User: The target is a DUF6664 domain-containing protein from Eubacteriales, possibly just one domain of it: MAKDLSFSTFLDEYDTDFFDYLSKTSTACHSETRYKELTEKIKTLYEQYPNVRKVLDVDRPCELSAEECTALSEVLKCKNEIANLELKEVYFKGCIDCVSYLKKLSIL

The starting binder is a nanobody: QVQLQESGGGLVQPGGSLRLSCAASGFPIEDSTMSWVRQAPGEGREWVSDISAPLGTTYYADSVKGRFTIARDNVKNTLYLLMDSLKSDDTAVYYCARHVELYFLGLSRDYWGQGTQVTVSS

Structure prediction before any mutation:
């Protein structure tokens, strides 16, 4: 029974790489106006404060001024909001996957 | 399935030009940050250029700025690197890379092509 039980979940013996599965799921938020606004804001902050980009995305340590630290905080706030948009997409995908799982188990 | 296939490398004289192509499949090229990275014999990989998603903002390493141009064609799903004023120091295997970030996990992953050889010699 255990070896023959097969269903689609994020954590079981699913053939799809988990990171790739979540990546595909989360791309739905990329079309949202808010997502585009947040990415534009990050772009603008990085253009004005290149050292913030080096610290966050290039992983290169450097000293930051107080103004650069404020910009870094704003970038992190944008990334956190993007994370919430991604999480919402993943949550609803989990709801859909649950329906398929229950059908496979003949509960639905 | 994500796949990246580079082409357009070859032998060229100093001062010459080449255009590298990277055909992408399995994802819309405008949905990810795309990069060119090169590796000379016996050296580590050196970042060359990025084009970011979705805005298409371009970034260049100082060693190639003003000589190389990164571009993407969303219809053909292809990334390009236009290389002008080539120098012997540009000799390397050039890799196309896709960078994917999941902010809610704080994780990222890079996907690589097999590379194309560029040789600049007189």
């Amino acid at each position: 029974m255990a070896k023959d039980l097969s269903f689609s979940t994020f954590l079981d013996e699913y053939d799809t790489d988990f990171f790739d599965y979540l990546s595909k799921t989360s791309t739905a938020c990329h079309s949202e106006t808010r997502y585009k606004e947040l990415t534009e804001k990050i772009k603008t902050l990085y253009e004005q404060y290149p050292n913030v980009r080096k610290v966050l995305d290039v992983d290169r340590p450097c000293e930051l001024s107080a103004e650069e630290c404020t910009a870094l905080s704003e970038v992190l706030k944008c990334k956190n909001e993007i994370a919430n948009l991604e999480l919402k997409e993943v949550y609803f995908k989990g709801c859909i996957d649950c329906v398929s799982y229950l059908k496979k188990l003949s509960i639905l | 399935q994500v796949q990246l296939q580079e082409s357009g490398g070859g032998l060229v004289q100093p001062g010459g030009s080449l255009r590298l192509s990277c055909a992408a499949s399995g994802f819309p090229i405008e949905d990810s940050t795309m990069s060119w990275v090169r590796q000379a014999p016996g050296e580590g990989r050196e970042w060359v250029s990025d084009i970011s998603a979705p805005l298409g903002t371009t970034y260049y390493a100082d060693s190639v700025k003003g000589r190389f141009t990164i571009a993407r064609d969303n219809v053909k799903n292809t990334l390009y690197l236009l290389m002008d004023s080539l120098k012997s120091d540009d000799t390397a295997v050039y890799y196309c890379a896709r960078h994917v970030e999941l902010y809610f996990l704080g994780l990222s992953r890079d996907y690589w092509g097999q590379g194309t050889q560029v040789t600049v010699s007189s």

What is the site like?

Reply: It is mostly helical. The binder's CDR3 loop covers target Phe19, Leu22, Ala83, Leu87 and Val90, a nonpolar patch bordered by Asp17, Asp20 and Glu86. CDR2 meets target Thr39, Lys43 and Arg53. Numbering is sequential along each chain, not an antibody scheme. All structures and binding changes here are computed, not measured.

User: In the first round, does p.Phe104Leu push the binder's affinity up or down?

Reply: Neither direction, the prediction suggests. Leucine keeps the backbone hydrogen bond to target Glu86 and contact with Leu87, but loses Leu22, Ala83 and Val90. Binder Leu105 picks up target Leu22, perhaps compensating, while CDR2 contacts shift. The starting design stays.

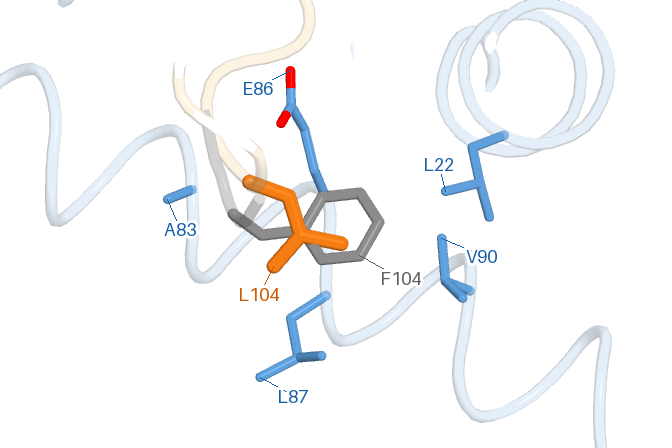
p.Phe104Leu, old side chain gray and new orange, with target Leu22, Glu86 and Leu87 in blue. Each close-up shows one of several predicted models, with close polar atoms joined by dashes; the discussion ignores those that don't recur across predictions.

User: Does p.Leu55Lys + p.Tyr103His + p.Leu107Trp favour binding or disfavour it?

Reply: Neither, as modelled, so none is kept. His103 adds a hydrogen bond to target Glu86, and Trp107 lies against target Phe18 and Phe19, but Lys55 gives up leucine's packing with target Lys43. Gains and losses may cancel.

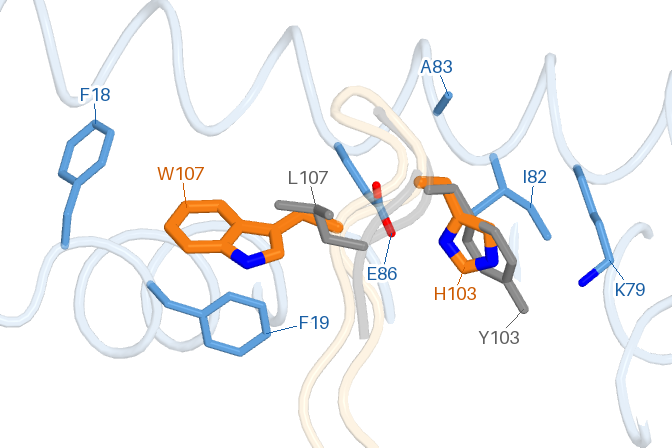
p.Tyr103His + p.Leu107Trp with target Phe18, Phe19 and Glu86.

User: Does p.Asp31His + p.Phe104Tyr + p.Arg109Lys weaken or strengthen the grip?

Reply: It weakens the predicted grip, so the starting design stands. Lys109 bridges only to target Asp17, whereas arginine's broader charged group also reaches Asp20. Tyr104 loses target Leu22, and His31 stays peripheral. No single mutation can be blamed.

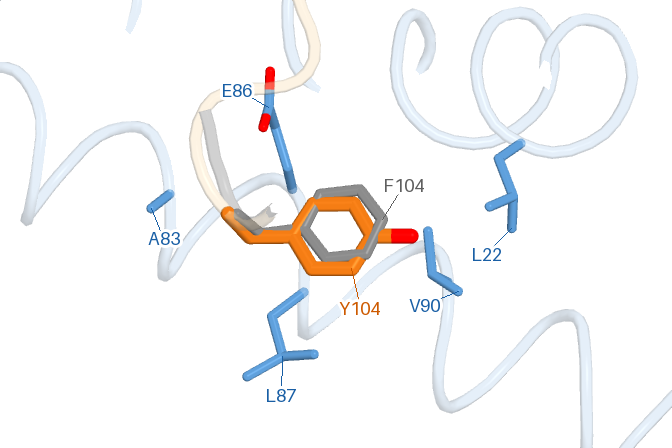
p.Phe104Tyr with target Leu22, Leu87 and Val90.

User: Does p.Tyr103Leu move affinity up or down?

Reply: Up, by prediction, making this the best design so far. Leucine retains packing with target Lys79, Ile82 and Ala83 and the backbone hydrogen bond to Glu86, but no longer presses against that glutamate. A smaller, nonpolar side chain may fit this helix surface better.

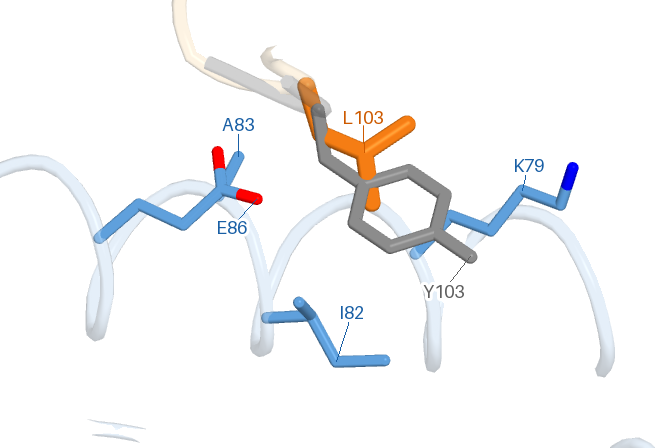
p.Tyr103Leu with target Lys79, Ile82, Ala83 and Glu86.

User: Is binding favoured or disfavoured by p.Thr57Ser + p.Leu107Tyr + p.Tyr111Lys?

Reply: Strongly disfavoured in the prediction, so all are dropped. Position 111 trades a hydrogen bond to target Asp20 for a salt bridge to Asp17, Ser57 only grazes target Lys43, and Tyr107 gains target Phe19. Binder Leu103 and Phe104 also shed packing along target Lys79, Ile82 and Ala83, which may outweigh the new salt bridges here and elsewhere.

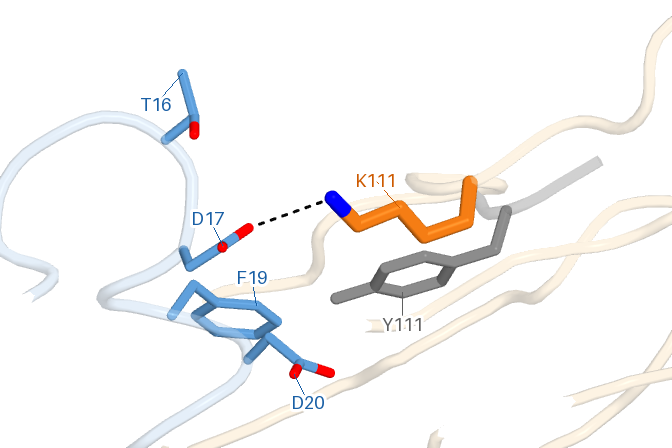
p.Tyr111Lys with target Asp17, Phe19 and Asp20.

User: Does p.Leu103Pro loosen or tighten the grip?

Reply: Neither; the modelled grip is essentially unchanged, and leucine stays. Proline keeps only target Ala83 and has no backbone NH to donate to Glu86. Binder Phe104 loses its bond to that glutamate too. New packing elsewhere, with target Phe19, His30 and Tyr46, may compensate.

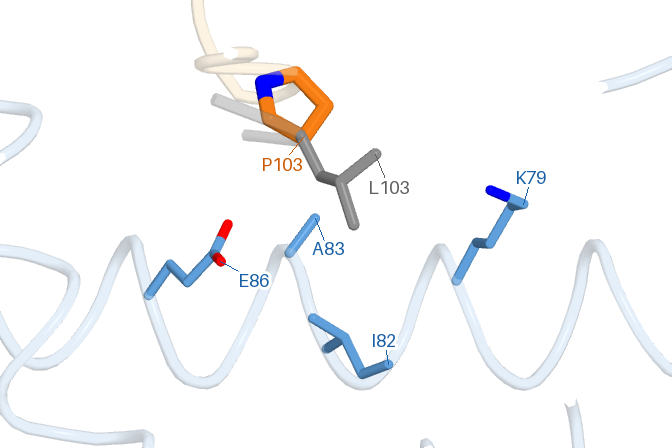
p.Leu103Pro with target Lys79, Ala83 and Glu86.

User: Which way does p.Leu107Gln push affinity?

Reply: Neither way, as computed, and it is not kept. Both side chains merely brush target Phe19, so there is probably little to lose by making this position polar.

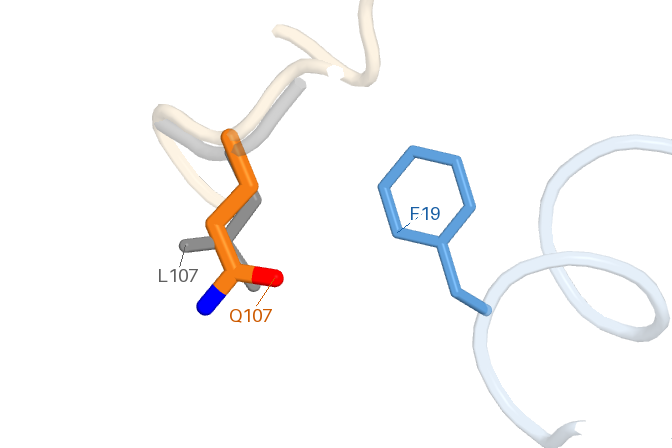
p.Leu107Gln with target Phe19.

User: Does p.Pro54Phe favour or disfavour binding?

Reply: Neither, in the model, so proline remains. Proline contacts target Tyr35 and Thr39, while the larger aromatic ring keeps only Tyr35. The extra bulk finds no new partner.

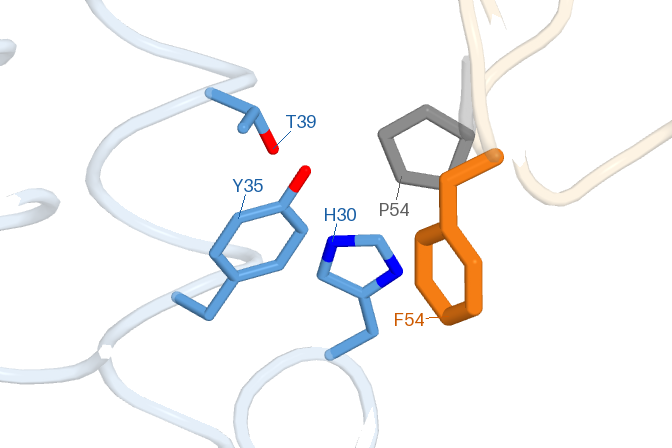
p.Pro54Phe with target His30, Tyr35 and Thr39.

User: Is the grip weaker or stronger with p.Arg109Asn?

Reply: Weaker, by prediction, so arginine stays. Asparagine still rests on target Phe19 but, being short and neutral, loses the salt bridges to Asp17 and Asp20. This suggests that charge pairing matters at this acidic edge.

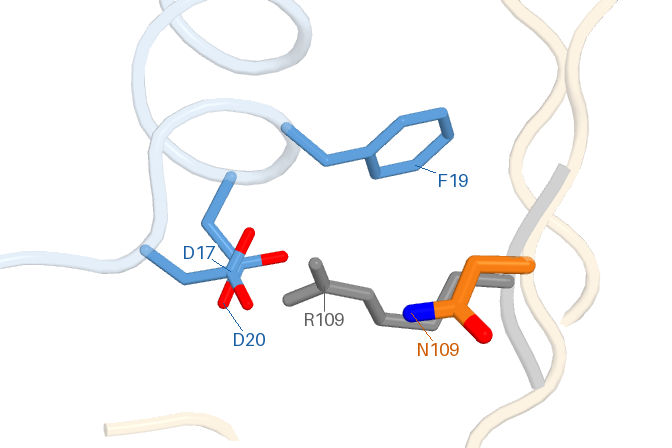
p.Arg109Asn with target Asp17, Phe19 and Asp20.

User: Does p.Leu103Gln send affinity up or down?

Reply: Down, as modelled, and leucine is retained. Glutamine preserves leucine's contacts and adds packing with target Glu86, so lost contacts cannot explain it. Possibly its amide gives up water beside target Ile82 and Ala83 without gaining a hydrogen bond.

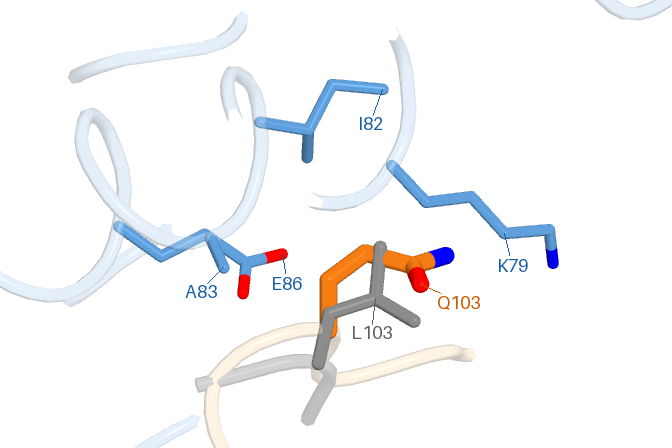
p.Leu103Gln with target Ile82, Ala83 and Glu86.

User: Does p.Asp31Thr + p.Glu101Asn + p.Leu107Val work for binding or against it?

Reply: Neither, the prediction suggests, and none carries forward. Thr31 and Val107 turn glancing contacts with target Thr27 and Phe19, respectively, into packing, while position 101 still skims target Glu86. Closer contact brings no evident benefit here.

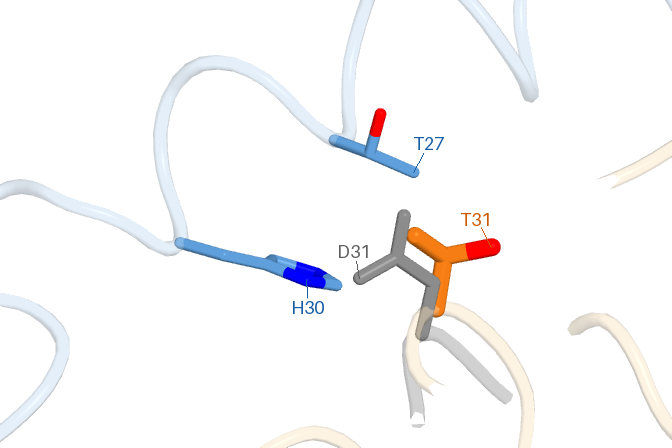
p.Asp31Thr with target Thr27 and His30.

User: Does p.Leu55Asn weaken or strengthen the hold?

Reply: Neither; the computed hold is about the same, so leucine stays. In the best design so far it lies against target Thr39, Glu40 and Lys43, whereas asparagine hardly reaches the surface. Packing on these polar residues apparently contributes little.

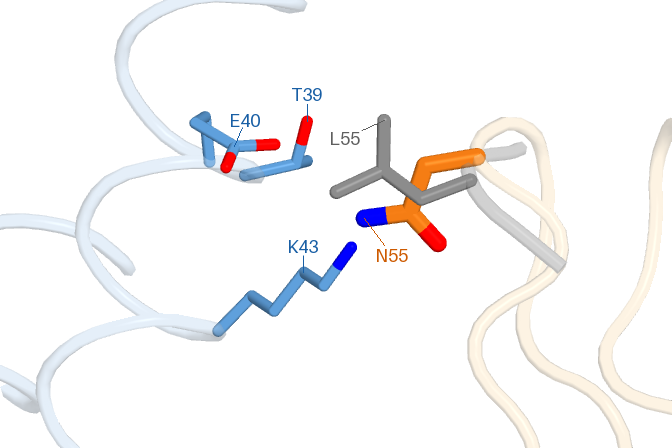
p.Leu55Asn with target Thr39, Glu40 and Lys43.

User: Does affinity go up or down with p.Ser52Arg?

Reply: Up, in the prediction, and this becomes the best design so far. Serine has no stable partner, but arginine reaches target Asp57 to form a salt bridge. That seems to outweigh sitting near the positive target Arg53, which loses its bridge to binder Asp50.

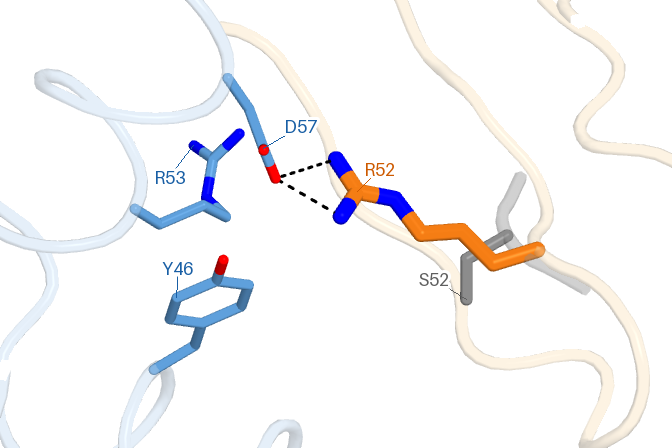
p.Ser52Arg with target Tyr46, Arg53 and Asp57.

User: Does p.Thr57Glu favour binding or disfavour it?

Reply: Neither, as computed, so threonine remains. Both residues lean on target Lys43. Glutamate could in principle pair with that lysine's charge, but no salt bridge appears.

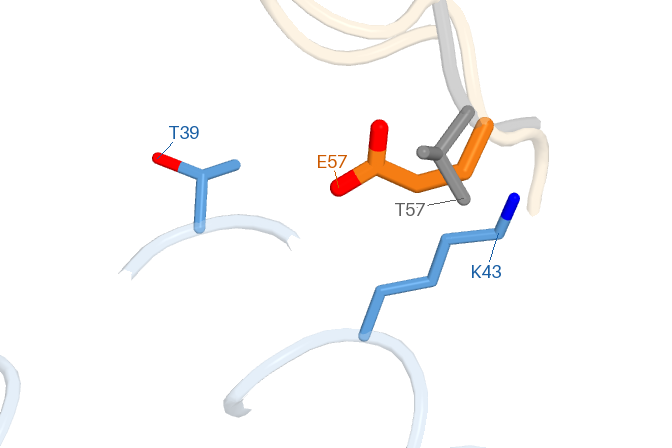
p.Thr57Glu with target Thr39 and Lys43.

User: Does p.Ala53Pro + p.Leu103Pro + p.Phe104Tyr weaken or strengthen the grip?

Reply: It strengthens the predicted grip, and all three join the best design so far. Pro53 settles against target His30, which alanine only grazes. Tyr104 loses target Ala83 but keeps Glu86, Leu87 and Val90, exchanging the backbone bond to Glu86 for a hydrogen bond to Ser26. Pro103 retains only target Ala83.

The prolines may stiffen the loops while the hydroxyl anchors the ring. Credit cannot be divided, though: Pro103 alone is neutral in an earlier round, and Tyr104 also appears in an unfavourable combination.

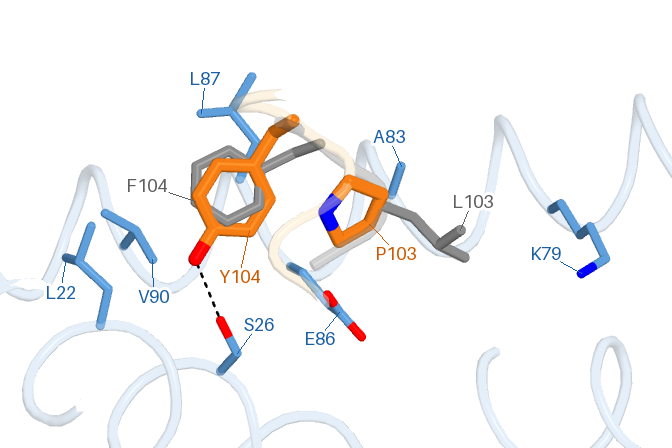
p.Leu103Pro + p.Phe104Tyr with target Ser26, Ala83, Glu86 and Leu87.

User: Does p.Asp31Glu + p.Arg52Glu + p.Tyr104Phe push affinity up or down?

Reply: Down, as predicted, so none is kept. Glu52 pairs with target Arg53 but faces a like charge at Asp57, and Phe104 lacks the hydroxyl for target Ser26. Either could be the cost. Added salt bridges, from binder Glu31 to target Lys24 and binder Asp50 to target Arg53, do not rescue the combination.

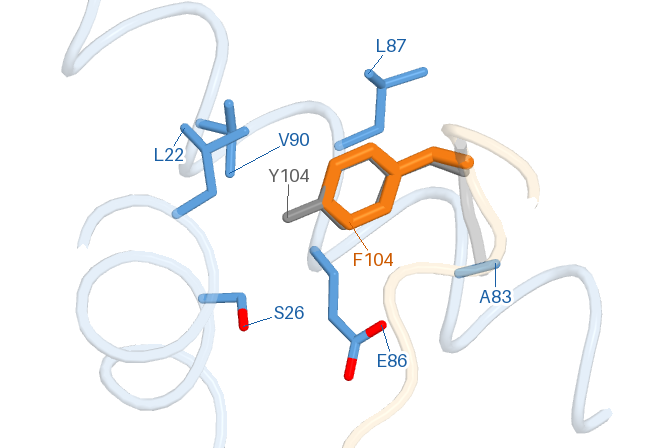
p.Tyr104Phe with target Ser26, Leu87 and Val90.

User: Is binding favoured or disfavoured by p.Pro53His?

Reply: Disfavoured, in the model, so proline stays. Histidine keeps the packing with target His30 and adds a hydrogen bond, yet binder Pro54 loses that residue and binder Leu107 loses target Phe19. Proline may help by holding the loop's shape.

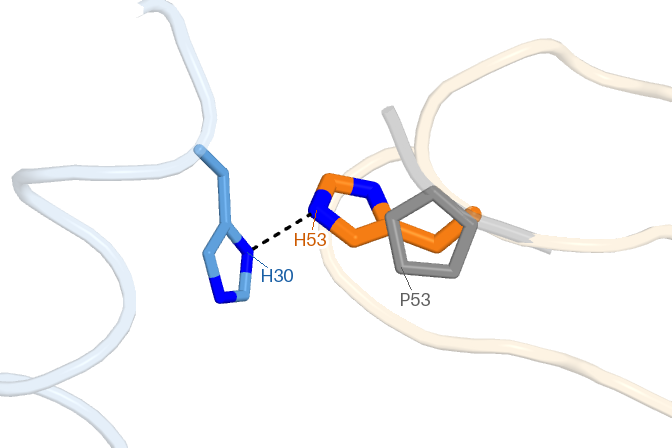
p.Pro53His with target His30.

User: Which design is best overall?

Reply: The one carrying p.Ser52Arg + p.Ala53Pro + p.Tyr103Pro + p.Phe104Tyr. It is predicted to bind far better than the start, with a confidently modelled interface: QVQLQESGGGLVQPGGSLRLSCAASGFPIEDSTMSWVRQAPGEGREWVSDIRPPLGTTYYADSVKGRFTIARDNVKNTLYLLMDSLKSDDTAVYYCARHVELPYLGLSRDYWGQGTQVTVSS

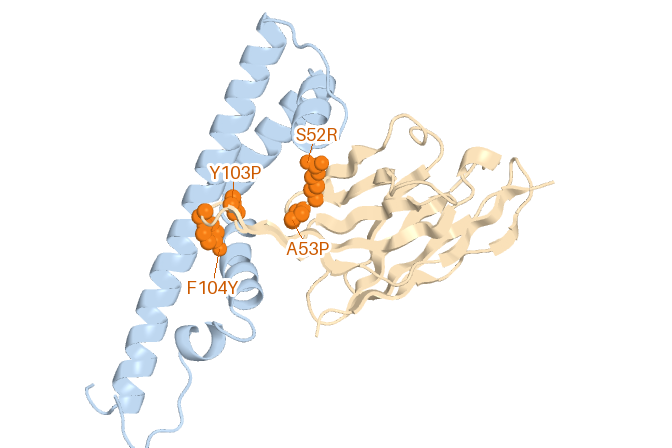
The final complex, target pale blue and binder pale orange, with side chains that differ from the start as orange spheres.

User: What does this target want from a binder?

Reply: In CDR3, the predictions favour nonpolar cover for target Phe19 and Leu22, supplied by binder Val100 and Leu102. Position 103 suits compact leucine or proline against target Ala83. Alongside the two new prolines, tyrosine at 104 spans target Leu87, Val90 and Ser26. Binder Arg109 and Tyr111 give target Asp20 a salt bridge and a hydrogen bond.

In CDR2, they favour arginine at 52, reaching target Asp57, and proline at 53, against target His30. Binder positions 54, 55, 57 and 107 tolerate the single mutations tried.

They argue against glutamine at 103, asparagine at 109 and histidine at 53. Glutamate at 52 and lysine at 109 or 111 are suspect, though seen only in combinations. An extra salt bridge or hydrogen bond does not reliably improve predicted binding, especially when existing packing is lost.